# Fitting a nanobody to 5-carboxymethyl-2-hydroxymuconate Delta-isomerase

A surface that mixes hydrocarbon with polar and charged groups poses a chemical problem: a binder must cover the greasy parts without leaving the polar ones stranded, away from water and without partners. The site considered here, on 5-carboxymethyl-2-hydroxymuconate Delta-isomerase from Pseudomonadota, is such a surface. Leucines and prolines lie among amides and charges, mostly on helices and loops.

Target sequence: MPHLTLEFSDNILEKENLSVLFQQCHELLAQTLPTQISGCKSRALEYKNFYIGDGGTMNAFVHADLKVLPGRPEDLLINAGENIMEILKSHFTESRSKLQLQITLEISALEKTYFKFAG

Starting nanobody: QVQLVESGGGLVQAGGSLRLSCTASGYEGTPEYFAWYRQAPGKERELVAAIAQTGIPFYADSVKGRFTISRDNTKNTVSLQMDSLKPEDTAVYYCNAIVAGDDDDGLEDFWGQGTQVTVSS

The two are predicted to dock like this:
């Protein structure tokens, strides 16, 4: 049941092909974690109002938050995270070259109190 | 009912080899995930190796280069080839399978009963 949220400053360049990015992440998650692609859900948030570090106009960020089912061994999560970070770095190549981009990723467990309906 | 049947444990001298095998029965699909864990007396259970349905194998640092995990999806079988065994590898080894229905809400963990591996010095 992975939930991936991608947040970024609106000066990021690679915004038109996020579905390709999410597809790559979902395939990677199915290869590295006990999950099915059908259970992966991804979304993006673009921030028009942002301030990063000293406020330089070339400063940019991409932050990924991945929530997975609890009980996954830490070594497995680290491996998945390293691979997702490489996908993010590859996707944002132009922003990395033209901006002062920082990319971060956090992985956490979904709460025990969690409800889903599929109708 | 999914059942995991483990085999291949035993006593071996250091430097030797063993091959563990585990078959998942009572499940008509292909398990999403197989793993081997181990637990030595007085220690926490630790992940040894894992493999998703079509993914790259994962190995703990302590066994990398010595152990090989593989799976046969037509038989729902996972194997662990253990080479260059050390006394520190002595533990009960547990097979783990995670199965899912048509969506990821039904992910269930199943465990074998464990098989003893003893490596004498």
């Amino acid at each position: 049941m992975p939930h991936l949220t991608l947040e970024f400053s609106d000066n990021i360049l690679e915004k038109e092909n996020l579905s390709v990015l999410f597809q790559q992440c979902h395939e990677l998650l199915a290869q590295t974690l006990p999950t099915q692609i059908s259970g992966c859900k991804s979304r993006a948030l673009e921030y028009k109002n942002f301030y990063i570090g000293d406020g330089g106009t070339m400063n940019a960020f991409v932050h990924a938050d991945l929530k997975v089912l609890p009980g996954r061994p830490e070594d497995l999560l680290i491996n998945a995270g390293e691979n997702i970070m490489e996908i993010l770095k590859s996707h944002f190549t132009e922003s990395r070259s033209k901006l002062q981009l920082q990319i971060t990723l956090e992985i956490s467990a979904l709460e025990k109190t969690y409800f889903k309906f599929a109708g | 009912q999914v059942q995991l049947v483990e085999s291949g444990g035993g006593l071996v001298q250091a430097g030797g080899s063993l091959r563990l095998s585990c078959t998942a029965s009572g499940y008509e699909g292909t398990p999403e995930y197989f793993a081997w864990y181990r637990q030595a007396p007085g220690k926490e259970r630790e992940l040894v190796a894992a493999i998703a349905q079509t993914g790259i194998p994962f190995y703990a640092d302590s066994v990398k280069g010595r152990f090989t995990i593989s799976r046969d999806n037509t038989k729902n079988t996972v194997s662990l080839q253990m080479d260059s065994l050390k006394p520190e590898d002595t533990a009960v080894y547990y097979c783990n399978a995670i199965v899912a229905g048509d969506d990821d809400d039904g992910l269930e963990d199943f465990w074998g009963q464990g098989t003893q591996v003893t490596v004498s010095s």

All structures and effects described here come from computational prediction and assessment of the interface, not from measurement. Residues are numbered sequentially along each chain, without an antibody numbering scheme. Replacements are always in the binder, and each mutant is made from and compared with the incumbent, the best design so far.

## 1. I98L

The binder's I98, in CDR3, rests against target P34. I98L seems to diminish predicted affinity. The mutant has no reliably modelled pose, so its contacts are unknown. Since the two side chains are isomers, the position of the branch probably matters.

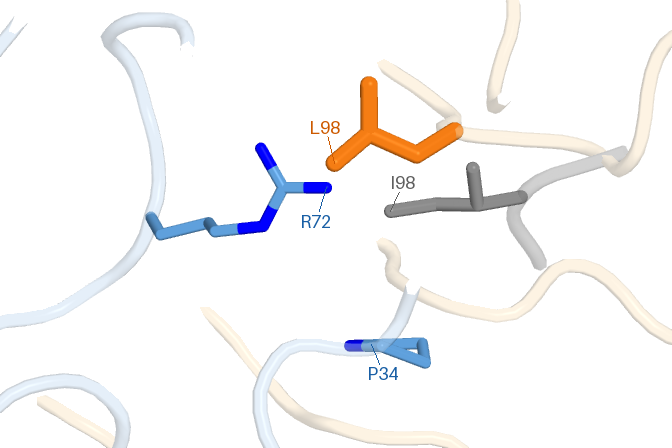
I98L beside target P34 and R72, with the old side chain gray, the new one orange and target residues blue. Throughout, dashed lines are the polar contacts of just the one model drawn; the text counts only contacts that most of the models share.

## 2. A100I

A100, also in CDR3, lies against target Q36. Predicted engagement of the target by the A100I variant persists essentially unchanged. Isoleucine only grazes target P34 and T35, so its extra carbons apparently find little to cover. Alanine stays.

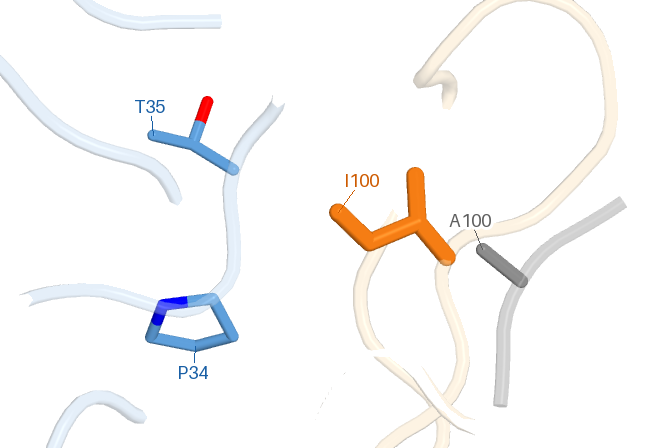
A100I near target P34 and T35, with the old binder laid onto the new pose.

## 3. F58V

F58 in CDR2 covers target D75, L76 and N79, on one helix. With F58V, the binder may well bind less avidly, according to the model. No dependable pose emerges. Valine is probably too short to span the three residues as the ring does.

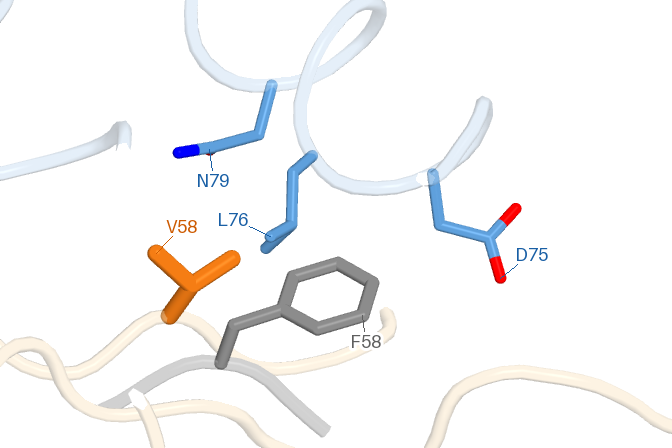
F58V beside target D75, L76 and N79.

## 4. D102A

D102 in CDR3 has no lasting contact with the target. D102A seems to leave predicted affinity intact. Alanine finds no partner either, suggesting that this charge contributes little to the interface. The incumbent stands.

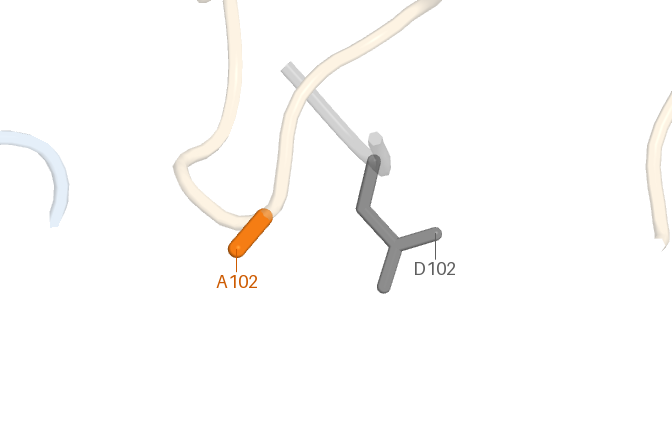
D102A, with the old binder laid onto the new pose and no target residue near enough to draw.

## 5. F58K/D104L

This mutant exchanges the F58 ring on the target helix for lysine, and CDR3's D104, which forms a salt bridge with target K116, for leucine. Predicted engagement wanes, and the binder cannot be placed with confidence. Loss of the ring could suffice to explain this, but the two effects cannot be separated. Neither replacement is kept.

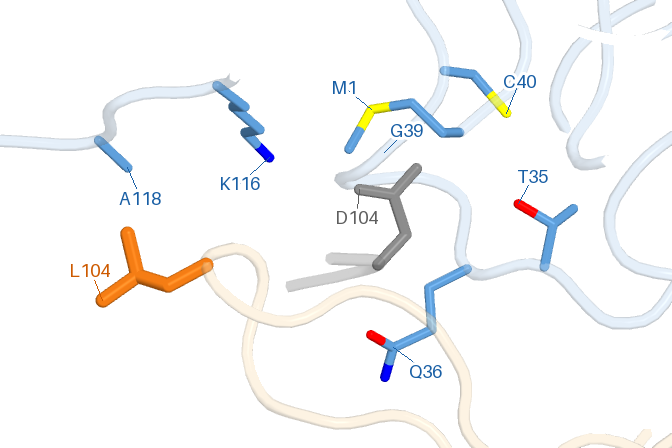
D104L laid onto the earlier pose, among target residues including M1, Q36, K116 and A118.

## 6. E32T/Y33V

In CDR1, E32 lies against target Q36 and hydrogen-bonds to it, while Y33 contacts target L33, P34 and L76. With E32T/Y33V, the binder is expected to bind about as before.

Both new side chains settle on target P34. Binder A50, I98 and L107 gain contacts with target L76, P73 and G71, respectively, while framework Y37 leaves target P73. This redistribution may offset what the smaller residues give up. The pair is not adopted.

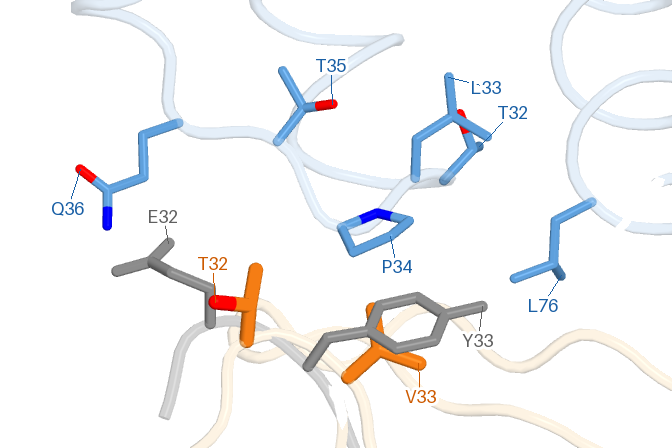
E32T/Y33V beside target L33, P34, Q36 and L76.

## 7. G101R

G101 in CDR3 just brushes target Q36. G101R seems to leave computed affinity intact. Arginine makes no steady contact and presumably remains in solvent. Glycine is retained.

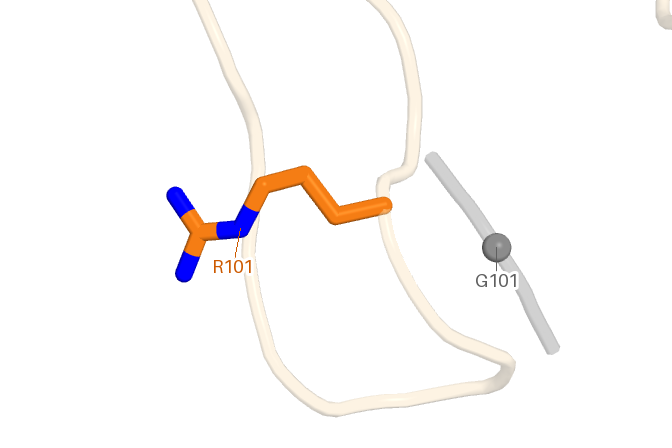
G101R, with no target residue near enough to draw.

## 8. Y33F/L107V

Y33 loses its hydroxyl over target L33, P34 and L76, and CDR3's L107, which contacts target P34 and L69, is shortened. Predicted engagement intensifies, and Y33F/L107V becomes the incumbent.

F33 lies against target T32, L33 and P34, whereas V107 only skims target P34, L69 and R72. A plain ring may suit this largely nonpolar patch, although this mutant alone cannot apportion the credit.

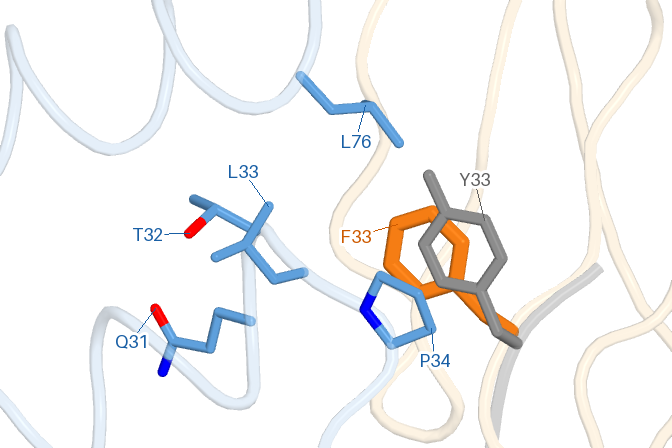
Y33F beside target T32, L33, P34 and L76.

## 9. V107L

V107L returns leucine where valine lightly touches target P34, L69 and R72. With it, the binder may well bind more avidly, the model indicates. The longer side chain makes a firm contact with target L69, a likely source of the gain.

This new incumbent differs from the start only by Y33F, which isolates that replacement as beneficial. The tyrosine hydroxyl was probably costly to bury.

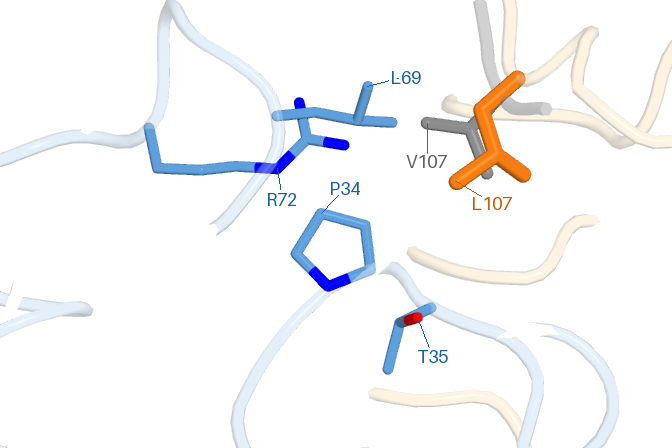
V107L beside target P34, T35, L69 and R72.

## 10. F58Y

F58Y adds a hydroxyl to the ring covering target D75, L76 and N79. It seems to diminish predicted affinity. Tyrosine touches the same three residues, so the contacts do not explain the loss; the hydroxyl may shed water without gaining a partner. Phenylalanine stays.

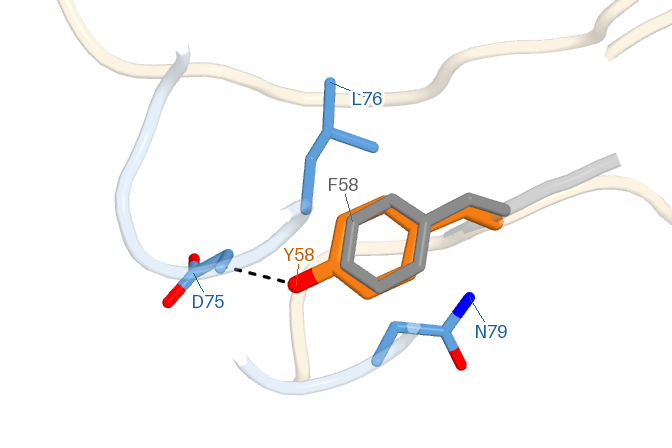
F58Y beside target D75, L76 and N79.

## 11. F58V with F33 present

Valine again replaces the ring on target D75, L76 and N79, now in the Y33F background. Predicted engagement wanes sharply, and no reliable pose is found. The improvement in CDR1 evidently cannot substitute for the CDR2 ring.

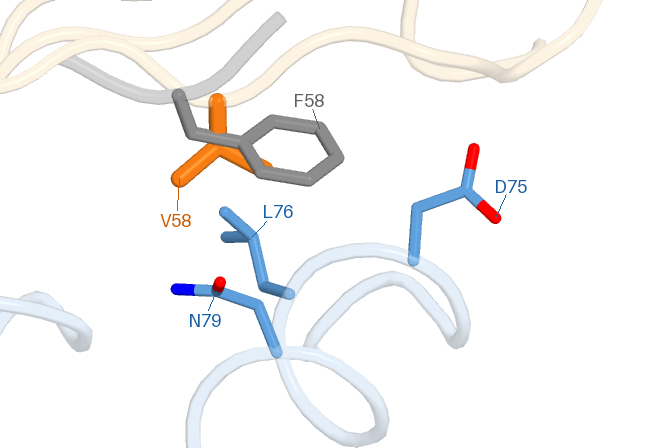
F58V beside target D75, L76 and N79.

## 12. F33L

In the incumbent, F33 reaches target T32, L33, P34 and L76. With F33L, the binder is predicted to bind less avidly.

Leucine keeps only target P34. Binder E32 and A50 pick up target P34 and L76, respectively, but framework Y37 and L47 both lose target P73. The ring's breadth appears useful, though not indispensable, given that valine was tolerated alongside E32T. F33 remains.

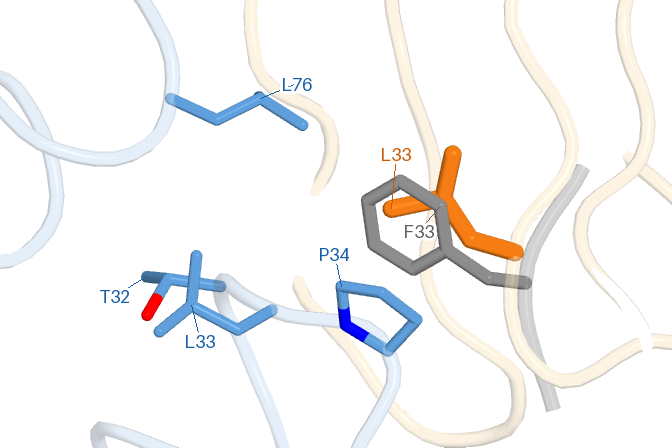
F33L beside target T32, L33, P34 and L76.

## 13. F58S

F58S puts a small polar group in place of the ring on target D75, L76 and N79. It seems to diminish predicted affinity greatly, and the pose becomes uncertain. Together with the valine and tyrosine results, this suggests a need for a side chain both broad and nonpolar.

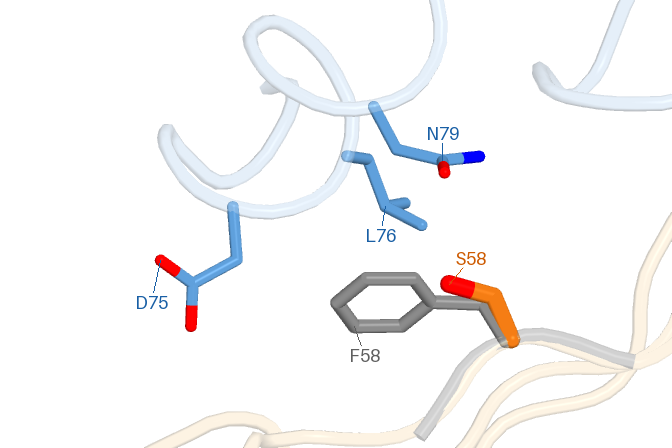
F58S laid onto the earlier pose, beside target D75, L76 and N79.

## 14. D104F

D104, salt-bridged to target K116 in the starting design, only grazes it in the incumbent. Predicted engagement by the D104F variant intensifies, making it the new incumbent.

F104 lies along target K116, F117 and A118 and forms a backbone hydrogen bond to K116. A marginal charge contact is apparently worth less than a ring covering this nonpolar stretch, which includes the lysine's hydrocarbon stem. The earlier D104L came with F58K, so it says little about leucine here.

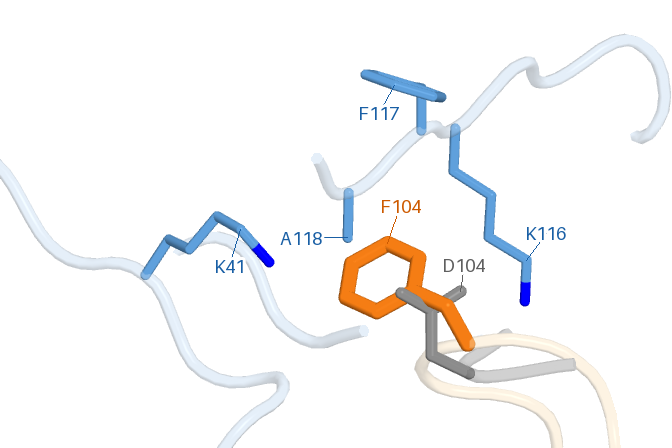
D104F beside target K41, K116, F117 and A118.

## 15. G55V

G55 in CDR2 makes no persistent target contact. With G55V, the binder may well bind less avidly in the model, and glycine is kept.

Valine finds no partner either. Binder L107 gains contact with target L69, while F33 loses target T32. These shifts offer no clear explanation; the loop may need a backbone conformation that is easy for glycine but strained for valine.

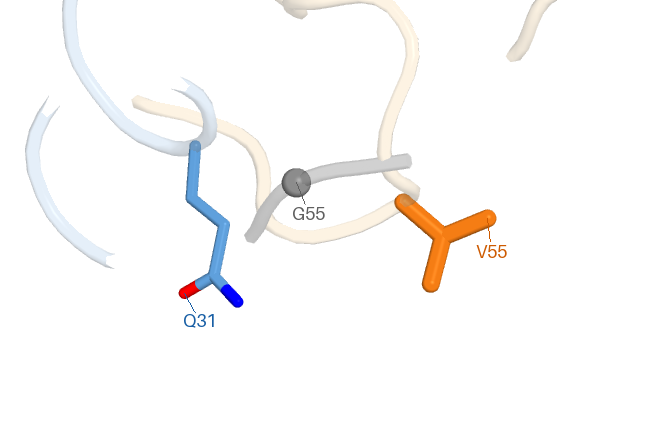
G55V near target Q31.

## 16. D105T

D105 in CDR3 lies against target M1 and hydrogen-bonds to its backbone, while its own backbone bonds to target K116. D105T seems to diminish predicted affinity severely, leaving no trustworthy pose. Neutral, branched threonine probably cannot reproduce the carboxylate's interaction at the start of the target chain. Aspartate stays.

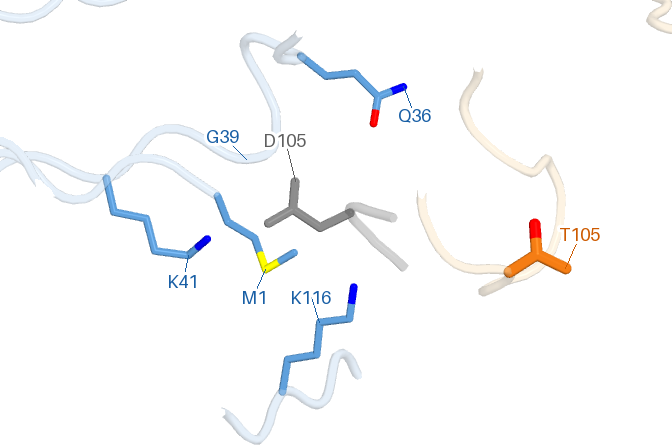
D105T laid onto the earlier pose, near target residues including M1, K41 and K116.

## 17. T54G

T54 in CDR2 makes only glancing contact with target Q31. Predicted engagement by the T54G variant intensifies, and it becomes the incumbent.

Glycine has no steady target contact, and binder F33 loses target T32, so the contacts do not account for the gain. Greater backbone freedom may let the loop relax. Because the T32 contact also disappears with G55V, its loss is a poor guide to outcome.

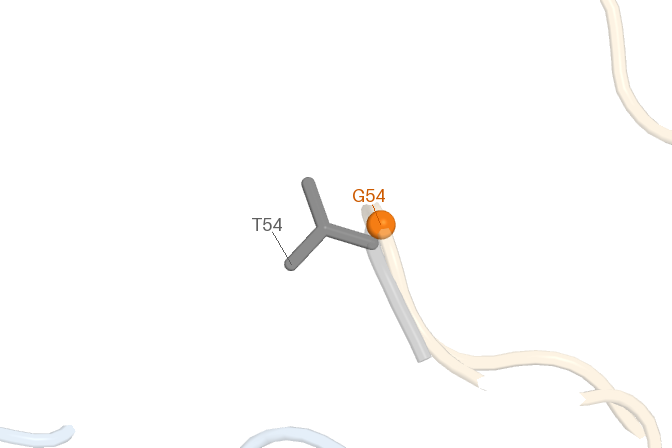
T54G, with no target residue near enough to draw.

## 18. A52M

A52 in CDR2 sits against target Q31. With A52M, the binder is expected to bind far less avidly.

Methionine contacts target Q31 and T32, and binder I56 also meets Q31. However, binder E32 loses target Q36, and F33 loses target L33. The longer side chain probably makes its contacts by displacing CDR1 from its partners. Alanine is retained.

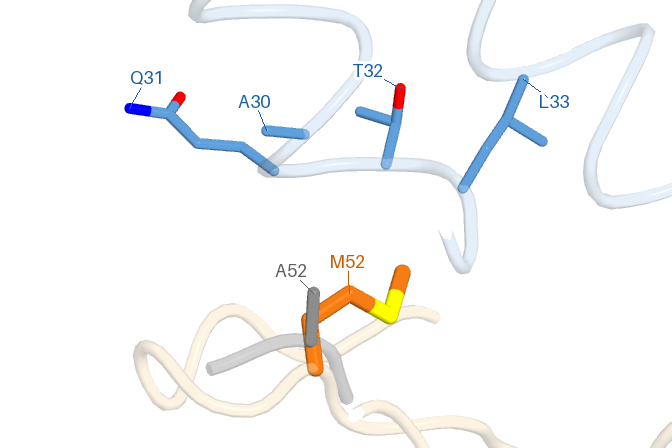
A52M beside target A30, Q31, T32 and L33.

## 19. A52M/I56A

Methionine again replaces A52 at target Q31, while nearby I56, which brushes the same glutamine, shrinks to alanine. A52M/I56A seems to diminish predicted affinity greatly.

M52 now lies against target T32 and L33, and A56 still grazes Q31. Binder E32 gains a hydrogen bond to target Q36, but F33 loses target L33 and F104 loses its backbone bond to target K116. Trimming position 56 does not rescue methionine, consistent with crowding at position 52 itself. The incumbent stands.

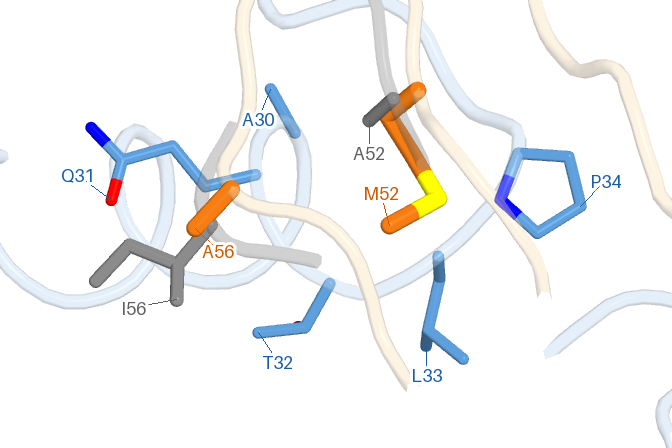
A52M/I56A beside target Q31, T32, L33 and P34.

## What the target asks of a binder

The best design is Y33F/T54G/D104F. It is predicted to bind far better than the starting nanobody, with moderate confidence in the modelled interface.

Final sequence: QVQLVESGGGLVQAGGSLRLSCTASGYEGTPEFFAWYRQAPGKERELVAAIAQGGIPFYADSVKGRFTISRDNTKNTVSLQMDSLKPEDTAVYYCNAIVAGDDFDGLEDFWGQGTQVTVSS

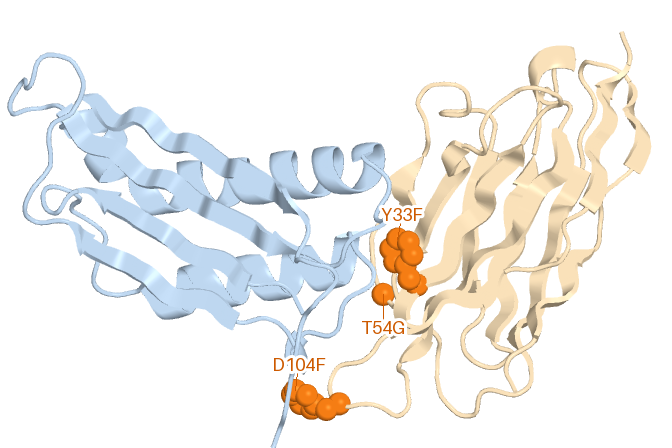
The final complex, with the target pale blue, the binder pale orange and side chains that differ from the start as orange spheres.

The predictions favor three phenylalanines in the binder: F33 on target L33, P34 and L76; F58 on target D75, L76 and N79; and F104 along target K116, F117 and A118. Among aliphatic residues, they favor isoleucine at 98, against target P34, and leucine over valine at 107, although its contact with target L69 comes and goes. Binder Y37 and L47 add framework contacts with target P73.

The clearest polar preference is for D105, beside target M1 and K116. Binder D103 and D109 form modelled salt bridges with target K116 and R72, respectively, but neither is tested by replacement. In CDR2, the predictions favor a small residue at 52 and glycines at 54 and 55.

They disfavor hydroxyls on the rings at 33 and 58, smaller side chains at 58, threonine at 105 and bulk at 52. The replacements tried at 100, 101 and 102 bring no predicted gain, so added size or charge appears to offer little where the side chain has no target surface to meet.